Side-chain substitutions in a minibinder against a bacterial cyclodiphosphate synthase

The target was 2-C-methyl-D-erythritol 2,4-cyclodiphosphate synthase, a bacterial enzyme of isoprenoid precursor synthesis. Its binding site combined a largely hydrophobic stretch of loop with a neighboring patch of charged residues. All structures and binding effects described here, however reasonable they seem, were computed and not measured.

Target sequence: MKQDYRIGFGFDVHRFSRDRLLVLGGVVIPYEFGLDGHSDADVLLHAICDAMLGALALGDIGKHFPNTSQEFKNIDSKILLAKSNDLINGKGYIVNNIDSTLVLELPRLSPYISLMQNEIASVLKIEPDRISVKATTSERLGFTGRKEGIAAFATVLLTRKES

Starting minibinder, 79 residues: DKELNEEFYQLALDFLTNTLGVELSELNKKRVRLLVAWVVRYNRSKAVRQGKGEDVMKREAAEALLAYLKAHPDFFIKQ

In silico complex, binder last:
């Protein structure tokens, strides 16, 4: 068996908005604000997609899923995740594991971490324990500390698909 | 799917008012509409991936919607 690993990194930021649901990792989080964006603005899934595409030098999510059309307005980001997975599978790779961090002051995300892992795992067809989602504040510093939005970071390790 | 979204919105309002005893502001009614649209879209996407039919998708979406509303009273904005 030949070991061939590819590492990818993704970063995304979305501004809080009053008339949006807060969707993170495919889970609706109870909160008074959601995130602004063309899709459902799931900043975590977007960062993961960028990491998957980046691991194979396929560019970023905007290259593959342009938001220039109303046809993609409020699209479910799990669709983008599934399509990103199809692209890497077509190149002969699968997701080995994911490590990720959400930076936000509020709301608390600890009750929803397992749900996010399960949603991502279901789309990628891997075990939930291969998906780490962590949340932290920025200690009231910067735009996340001023509660202006949420930042998401993701690292993905891809491995060769066995066939 | 405007017709299915309206059907589920009425289901949610009935459940909230008649089962849970929740009074909804106009703001929170808008938030329920957003939740309904999301739940329908999510369950359609899930059903397509799993090869499940429309009736199964509708049942699972309704169950998910009502379960969420029961479990998350903090979804609603207080004054």
């Amino acid at each position: 068996m030949k070991q061939d690993y590819r590492i990818g990194f993704g970063f995304d930021v979305h501004r809080f908005s009053r008339d949006r649901l807060l969707v993170l990792g495919g889970v609706v989080i109870p909160y008074e604000f959601g995130l602004d964006g063309h899709s459902d603005a799931d900043v975590l899934l977007h960062a993961i997609c960028d990491a998957m595409l980046g691991a194979l030098a396929l560019g970023d999510i905007g290259k593959h899923f342009p938001n220039t059309s109303q046809e993609f307005k409020n699209i479910d980001s799990k669709i983008l995740l599934a399509k990103s997975n199809d692209l890497i599978n077509g190149k002969g790779y699968i997701v080995n594991n994911i490590d990720s961090t959400l930076v936000l002051e509020l709301p608390r995300l600890s009750p929803y971490i397992s749900l996010m892992q399960n949603e991502i795992a279901s789309v990628l067809k891997i075990e939930p324990d291969r998906i780490s989602v962590k949340a932290t504040t920025s200690e009231r510093l910067g735009f996340t500390g001023r509660k202006e939005g949420i930042a998401a970071f993701a690292t993905v390790l891809l491995t060769r698909k066995e066939s | 799917d405007k017709e299915l979204n309206e059907e589920f919105y009425q289901l949610a309002l009935d459940f909230l008012t008649n089962t849970l005893g929740v009074e909804l502001s106009e703001l929170n009614k808008k938030r329920v509409r957003l939740l309904v649209a999301w739940v329908v879209r999510y369950n359609r996407s899930k059903a397509v991936r799993q090869g499940k039919g429309e009736d199964v998708m509708k049942r699972e979406a309704a169950e998910a919607l009502l379960a969420y509303l029961k479990a998350h009273p903090d979804f609603f904005i207080k004054q």

The target's hydrophobic stretch included L21, V23, G26, V28 and P30, and its charged patch included D76, K78 and E119. The binder met them with helix 2, helix 3 and its C-terminal loop. Each step altered the best design so far, called the parent.

Step 1 was R31Y/F75M. Binder R31 had hydrogen-bonded to the backbone of target Y31, and binder F75 had rested on target L21. Predicted affinity decreased sharply. No reliable bound arrangement emerged, and the effects of the two substitutions could not be separated.

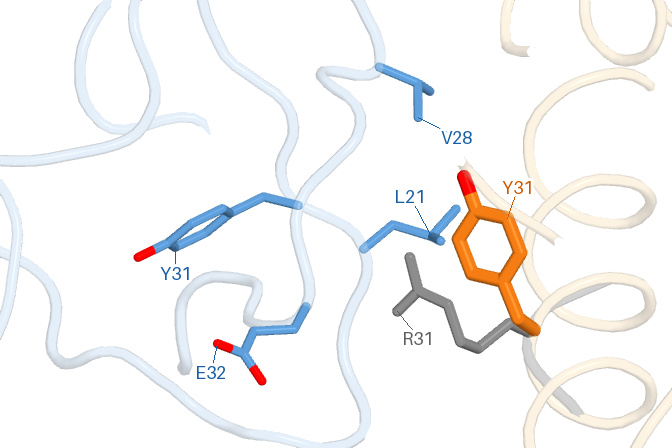
R31Y is overlaid on the parent's pose, with the old side chain gray, the new one orange, and target L21, V28, Y31 and E32 blue. Each close-up shows one of several predicted models, with close polar atoms joined by dashes; the discussion ignores those that don't recur across predictions.

Step 2, L34E, replaced a helix 2 leucine that lay against target L21. The variant was inferior by the score and could not be placed with confidence. A carboxylate was probably a poor partner for a hydrophobic side chain, especially with acidic target D19 nearby.

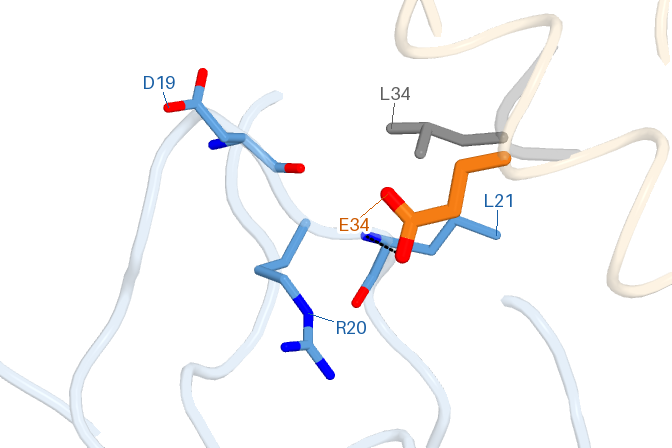
L34E is shown with target D19, R20 and L21.

Step 3 made L35Y/Y42D in helix 2. Binder L35 had touched target V28, while binder Y42 had lain against target K78 and E119, hydrogen-bonding to the latter. Predicted affinity increased greatly, and this variant became the parent. Binder Y35 covered both L21 and V28 of the target. Binder D42 formed a salt bridge with target K78, despite sitting near the like charge of target D76, and binder S45 gained a hydrogen bond to that aspartate. Broader hydrophobic cover and charge pairing may both have helped, but this step could not divide the credit.

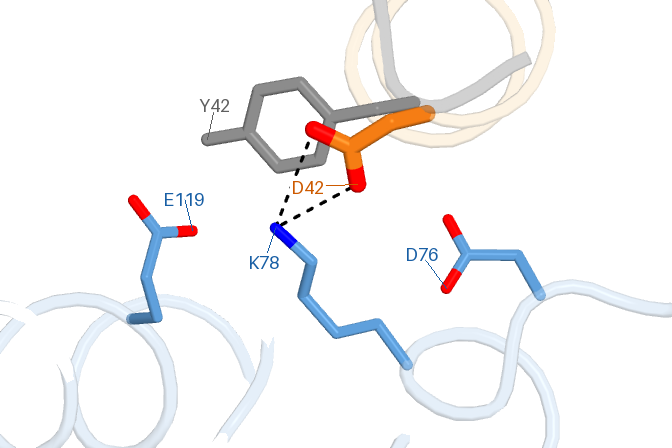
Y42D is shown with target D76, K78 and E119.

In step 4, Q50E changed a helix 2 residue with no lasting target contact. Predicted affinity was essentially unchanged, and the parent was kept. The glutamate only grazed target S122, suggesting a position too peripheral to matter much.

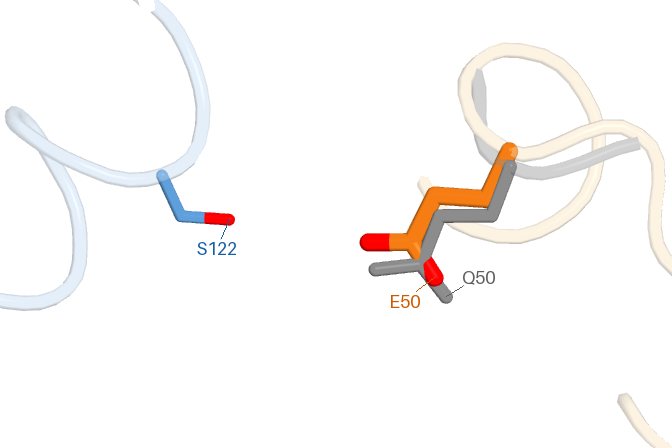
Q50E appears beside target S122.

Step 5 combined L27Y/D42F. The binder's loop residue L27 had made no consistent contact, whereas its D42 had paired with target K78. The variant was far inferior by the score and had no dependable pose. Phenylalanine cannot form a salt bridge, a likely cost, although L27Y may also have contributed.

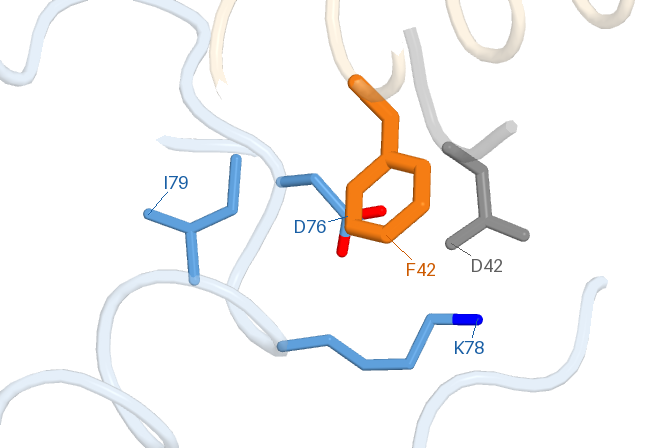
D42F is shown with target D76, K78 and I79.

Step 6, D74P/F75P, altered the C-terminal loop, where D74 had touched target P30 and F75 target L21. A large decrease in predicted affinity followed. Neither proline stayed in contact, and binder Y68 lost its hydrogen bond to the backbone of target V28. Binder R31 gained bonds to the backbone of target R18 and R20, while binder K46 approached the like charge of target K78. Adjacent prolines restrict a backbone severely and may have bent the loop away from the site.

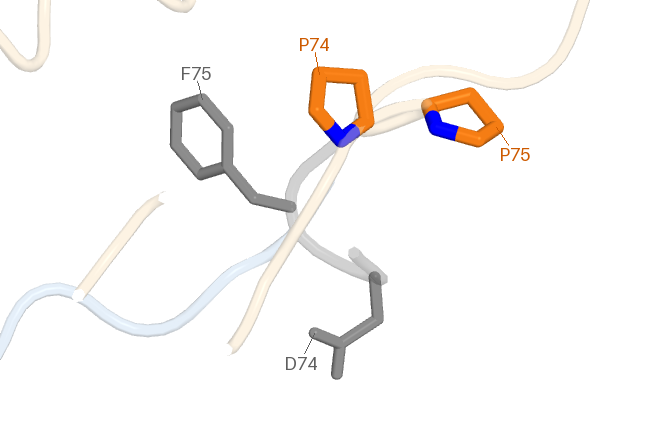
D74P/F75P is shown with the parent overlaid on the new pose.

Step 7 was R41H/Y68V. In helix 2, R41 had hydrogen-bonded to the backbone of target N74; in helix 3, Y68 had both covered target V28 and bonded to its backbone. This pair proved far inferior by the score. The histidine touched and hydrogen-bonded to target D76, but the valine held no contact, and binder Y35 slipped off target L21. Valine lacks tyrosine's reach and hydroxyl, a plausible cause, though neither substitution was tested alone.

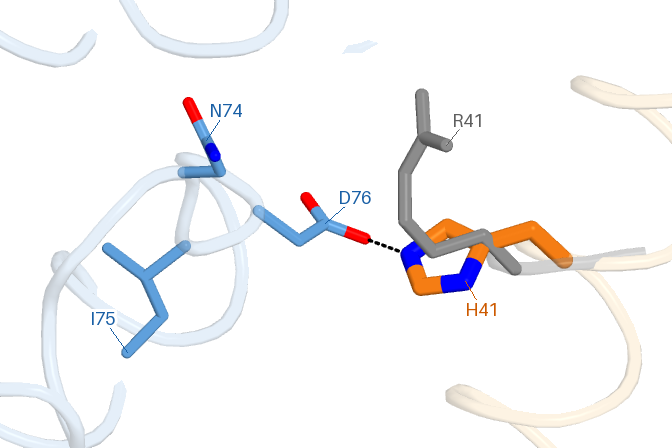
R41H is shown with target N74, I75 and D76.

Step 8, D74W/F75I, returned to the loop residues that met target P30 and L21, respectively. Predicted affinity decreased steeply. The tryptophan lay on target P30 and Y31, the isoleucine met P30 instead of L21, and binder I77 lost contact with target E32. Hydrophobic bulk alone was apparently insufficient, perhaps because the loop no longer reached target L21.

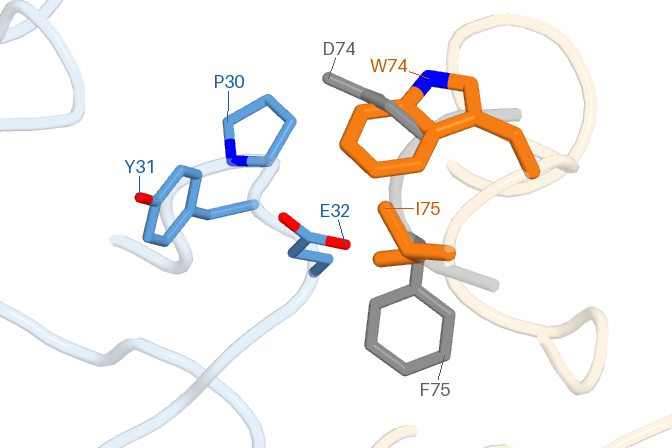
D74W/F75I is shown with target P30, Y31 and E32, the parent overlaid on the new pose.

In step 9, D42E added one methylene to the aspartate that paired with target K78 near target D76. The result was far inferior by the score. The glutamate kept the salt bridge and leaned on the lysine, but lay near both D76 and E119 of the target, and binder S45 lost its hydrogen bond. Since the charge was unchanged, the longer side chain probably fitted less well between the target's acidic groups.

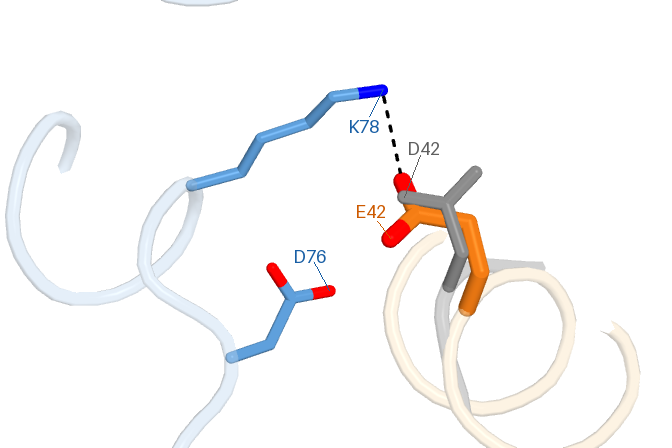
D42E appears with target D76 and K78.

Step 10, H72L, replaced a loop histidine that sat against target P30. Predicted affinity decreased greatly. The leucine merely brushed the proline, binder Y68 lost its bond to the backbone of target V28, and binder R31 shifted from target Y31 to E32, near the like charge of target R18. The flat histidine ring may have seated this end of the binder in a way that branched leucine could not.

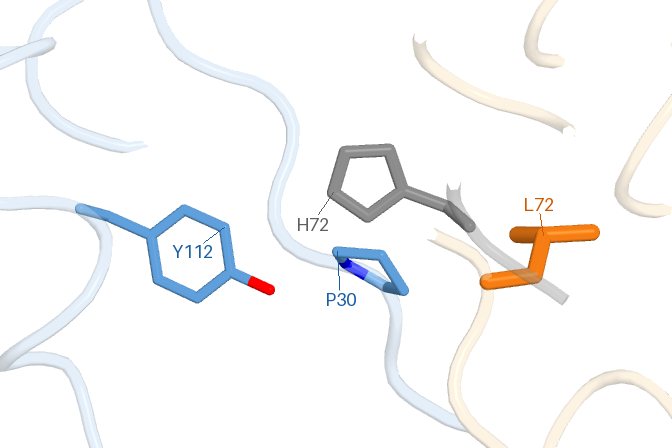
H72L is shown with target P30 and Y112.

Step 11 made Y35V, at the helix 2 tyrosine spanning target L21 and V28. By the score, the variant was inferior. Valine reached only the leucine, and several peripheral contacts rearranged. This single substitution supported a contribution from the tyrosine itself, probably through its reach to target V28.

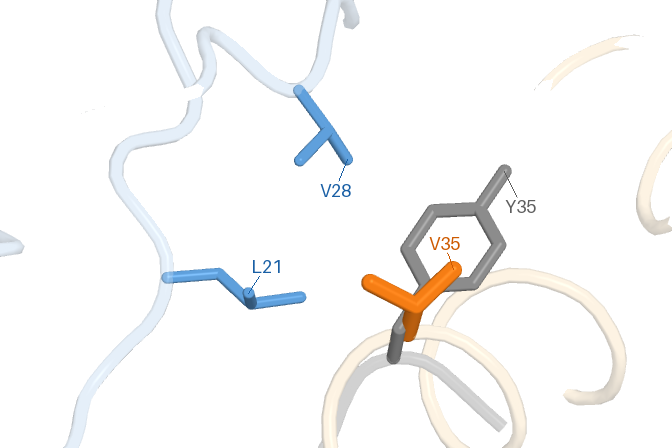
Y35V is shown with target L21 and V28.

In step 12, S45K replaced the helix 2 serine that hydrogen-bonded to target D76 and touched target I79. Predicted affinity decreased. Lysine lay against both residues but formed neither a hydrogen bond nor a salt bridge with the aspartate. It was perhaps too long to place its charge usefully on so close a neighbor.

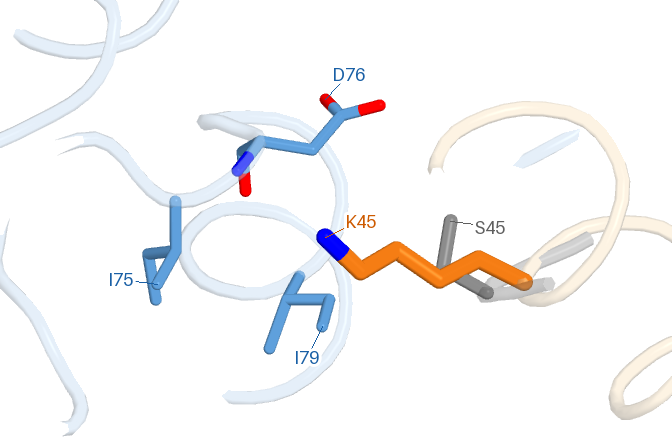
S45K appears with target I75, D76 and I79.

Step 13, L34V, shortened a residue that in this parent touched target D19, R20 and L21. The variant was inferior by the score. Valine retained only the contact with target L21. Its shorter reach, and possibly the lower helix propensity of a beta-branched residue, could account for the difference.

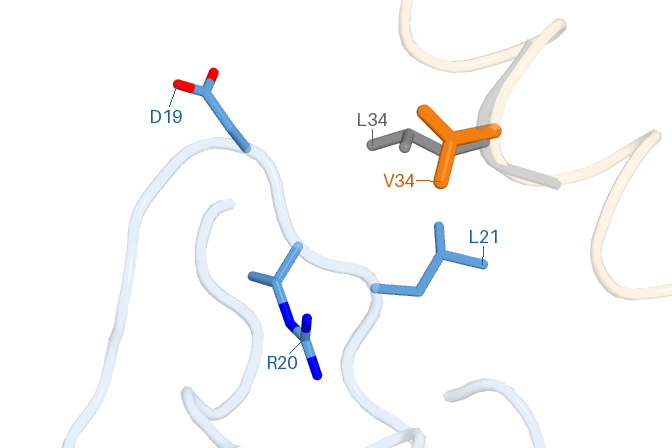
L34V is shown with target D19, R20 and L21.

Step 14 was W38Y, at a helix 2 tryptophan lying across target L21, V23, G26 and V28. A decrease in predicted affinity resulted. Tyrosine kept target V23 and V28 and hydrogen-bonded to the backbone of target G26, but lost L21. The new bond apparently did not repay the loss of ring surface.

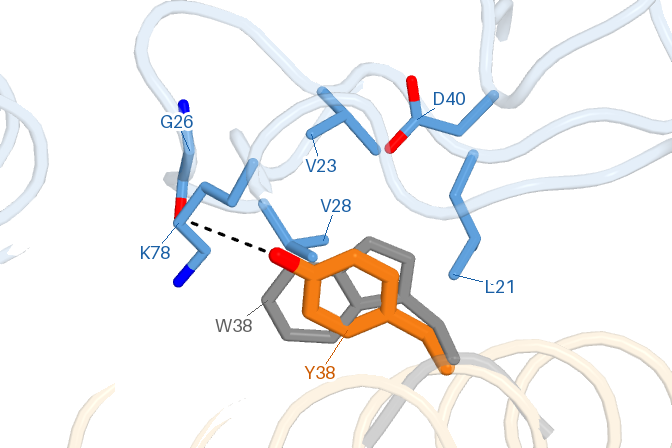
W38Y is shown with target L21, V23, G26, V28, D40 and K78.

In step 15, F75D replaced the loop phenylalanine resting on target L21. This design was inferior by the score. The aspartate lay against target P30 instead, binder Y68 lost its hydrogen bond, and binder D74 and I77 lost their contacts. A charged group probably could not hold the loop against the hydrophobic surface.

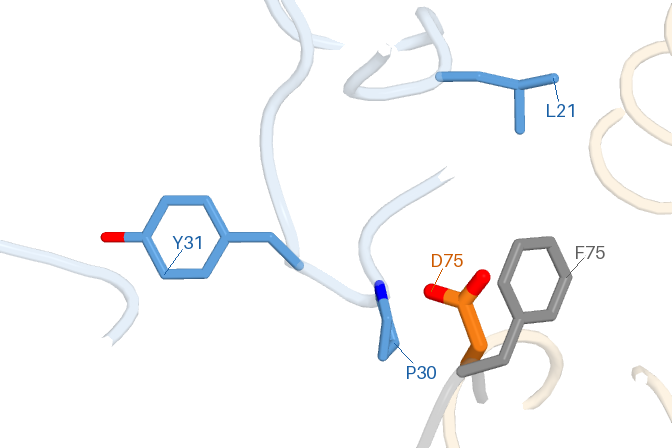
F75D appears with target L21, P30 and Y31.

Step 16, S25E, changed a binder loop residue with no persistent target contact. Predicted affinity increased, and the variant became the parent. The glutamate also stayed clear of the target. Elsewhere, binder K30 gained contact with target D19 and binder F75 with target Y31, while binder R31 and S45 lost their hydrogen bonds and binder D74 left target P30. These contacts did not clearly explain the gain, which may have been an indirect effect on helix 2.

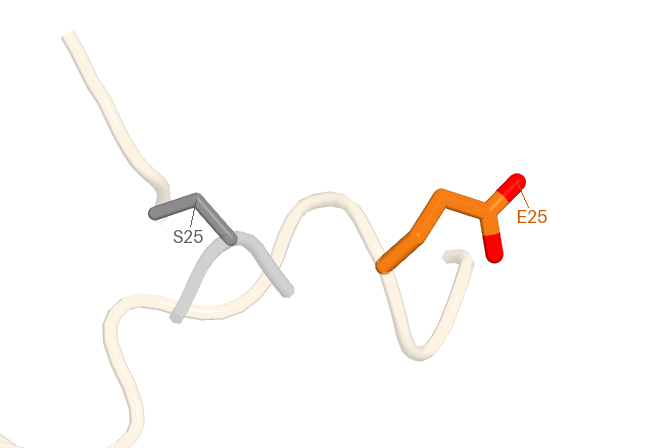
S25E is shown with the preceding parent overlaid on the new pose.

Step 17 combined R31S/W38L. In the new parent, R31 only skimmed target Y31 and E32, while W38 covered target L21, V23 and V28. The variant was far inferior by the score. Serine made no stable contact, leucine missed target V23, and binder F75 parted from target Y31. Loss of the broad indole ring was a likely cause, but a share for R31S could not be excluded.

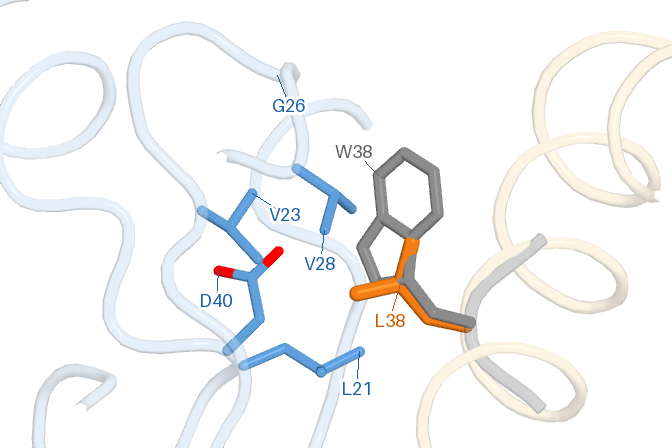
W38L is shown with target L21, V23, G26, V28 and D40.

Step 18, W38M, changed only the tryptophan covering target L21, V23 and V28. Predicted affinity decreased. Of those residues, methionine touched just L21. Like tyrosine and leucine, it was presumably too small to span the whole patch.

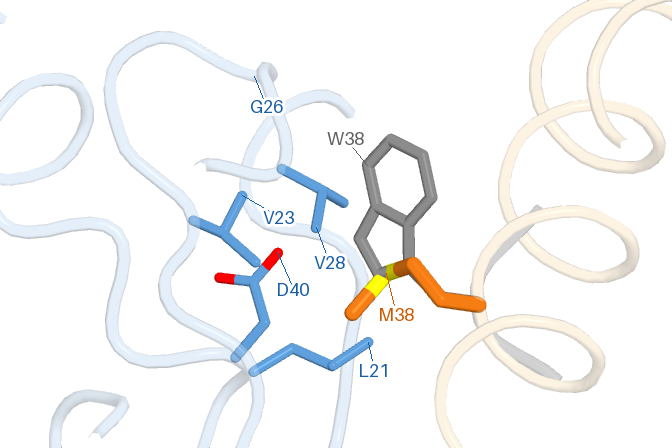
W38M is shown with target L21, V23, G26, V28 and D40.

The best design was that of step 16, which carried S25E/L35Y/Y42D and was far superior to the start by the score, with a confidently predicted interface.

Final sequence: DKELNEEFYQLALDFLTNTLGVELEELNKKRVRLYVAWVVRDNRSKAVRQGKGEDVMKREAAEALLAYLKAHPDFFIKQ

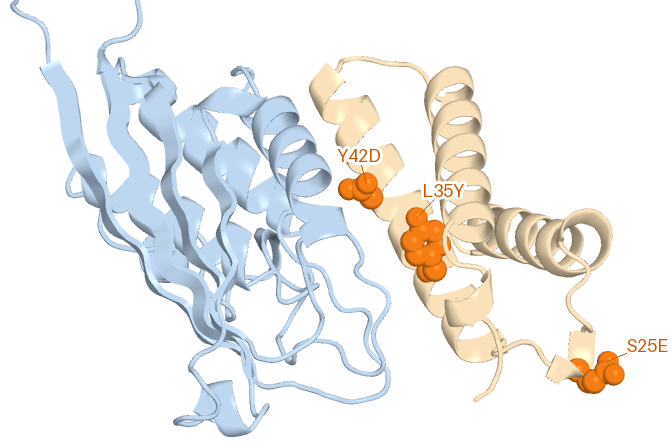
The final complex shows the target in pale blue and the binder in pale orange, with the side chains of S25E/L35Y/Y42D as orange spheres.

For this target, the predictions favored large hydrophobic side chains on binder helix 2: leucine at 34 against target L21, tyrosine at 35 against target V28, and tryptophan at 38 across target L21, V23 and V28. Further along the binder they favored rings, with Y68 bonded to the backbone of target V28, H72 on target P30 and Y112, and F75 on target L21, P30 and Y31. The case for Y68 was less direct, since it was changed only in a pair.

At the charged patch they favored short polar residues, namely aspartate at binder position 42 to pair with target K78, tolerated even near target D76 and E119, and serine at 45 beside target I79. Glutamate was preferred at binder position 25, outside the interface, in a design where binder K30 formed a salt bridge with target D19. The changes to avoid, by these predictions, were smaller side chains at binder positions 34, 35 and 38, acidic ones at 34 and 75, longer ones at 42 and 45, leucine at 72, and paired prolines or the tryptophan and isoleucine pair at 74 and 75.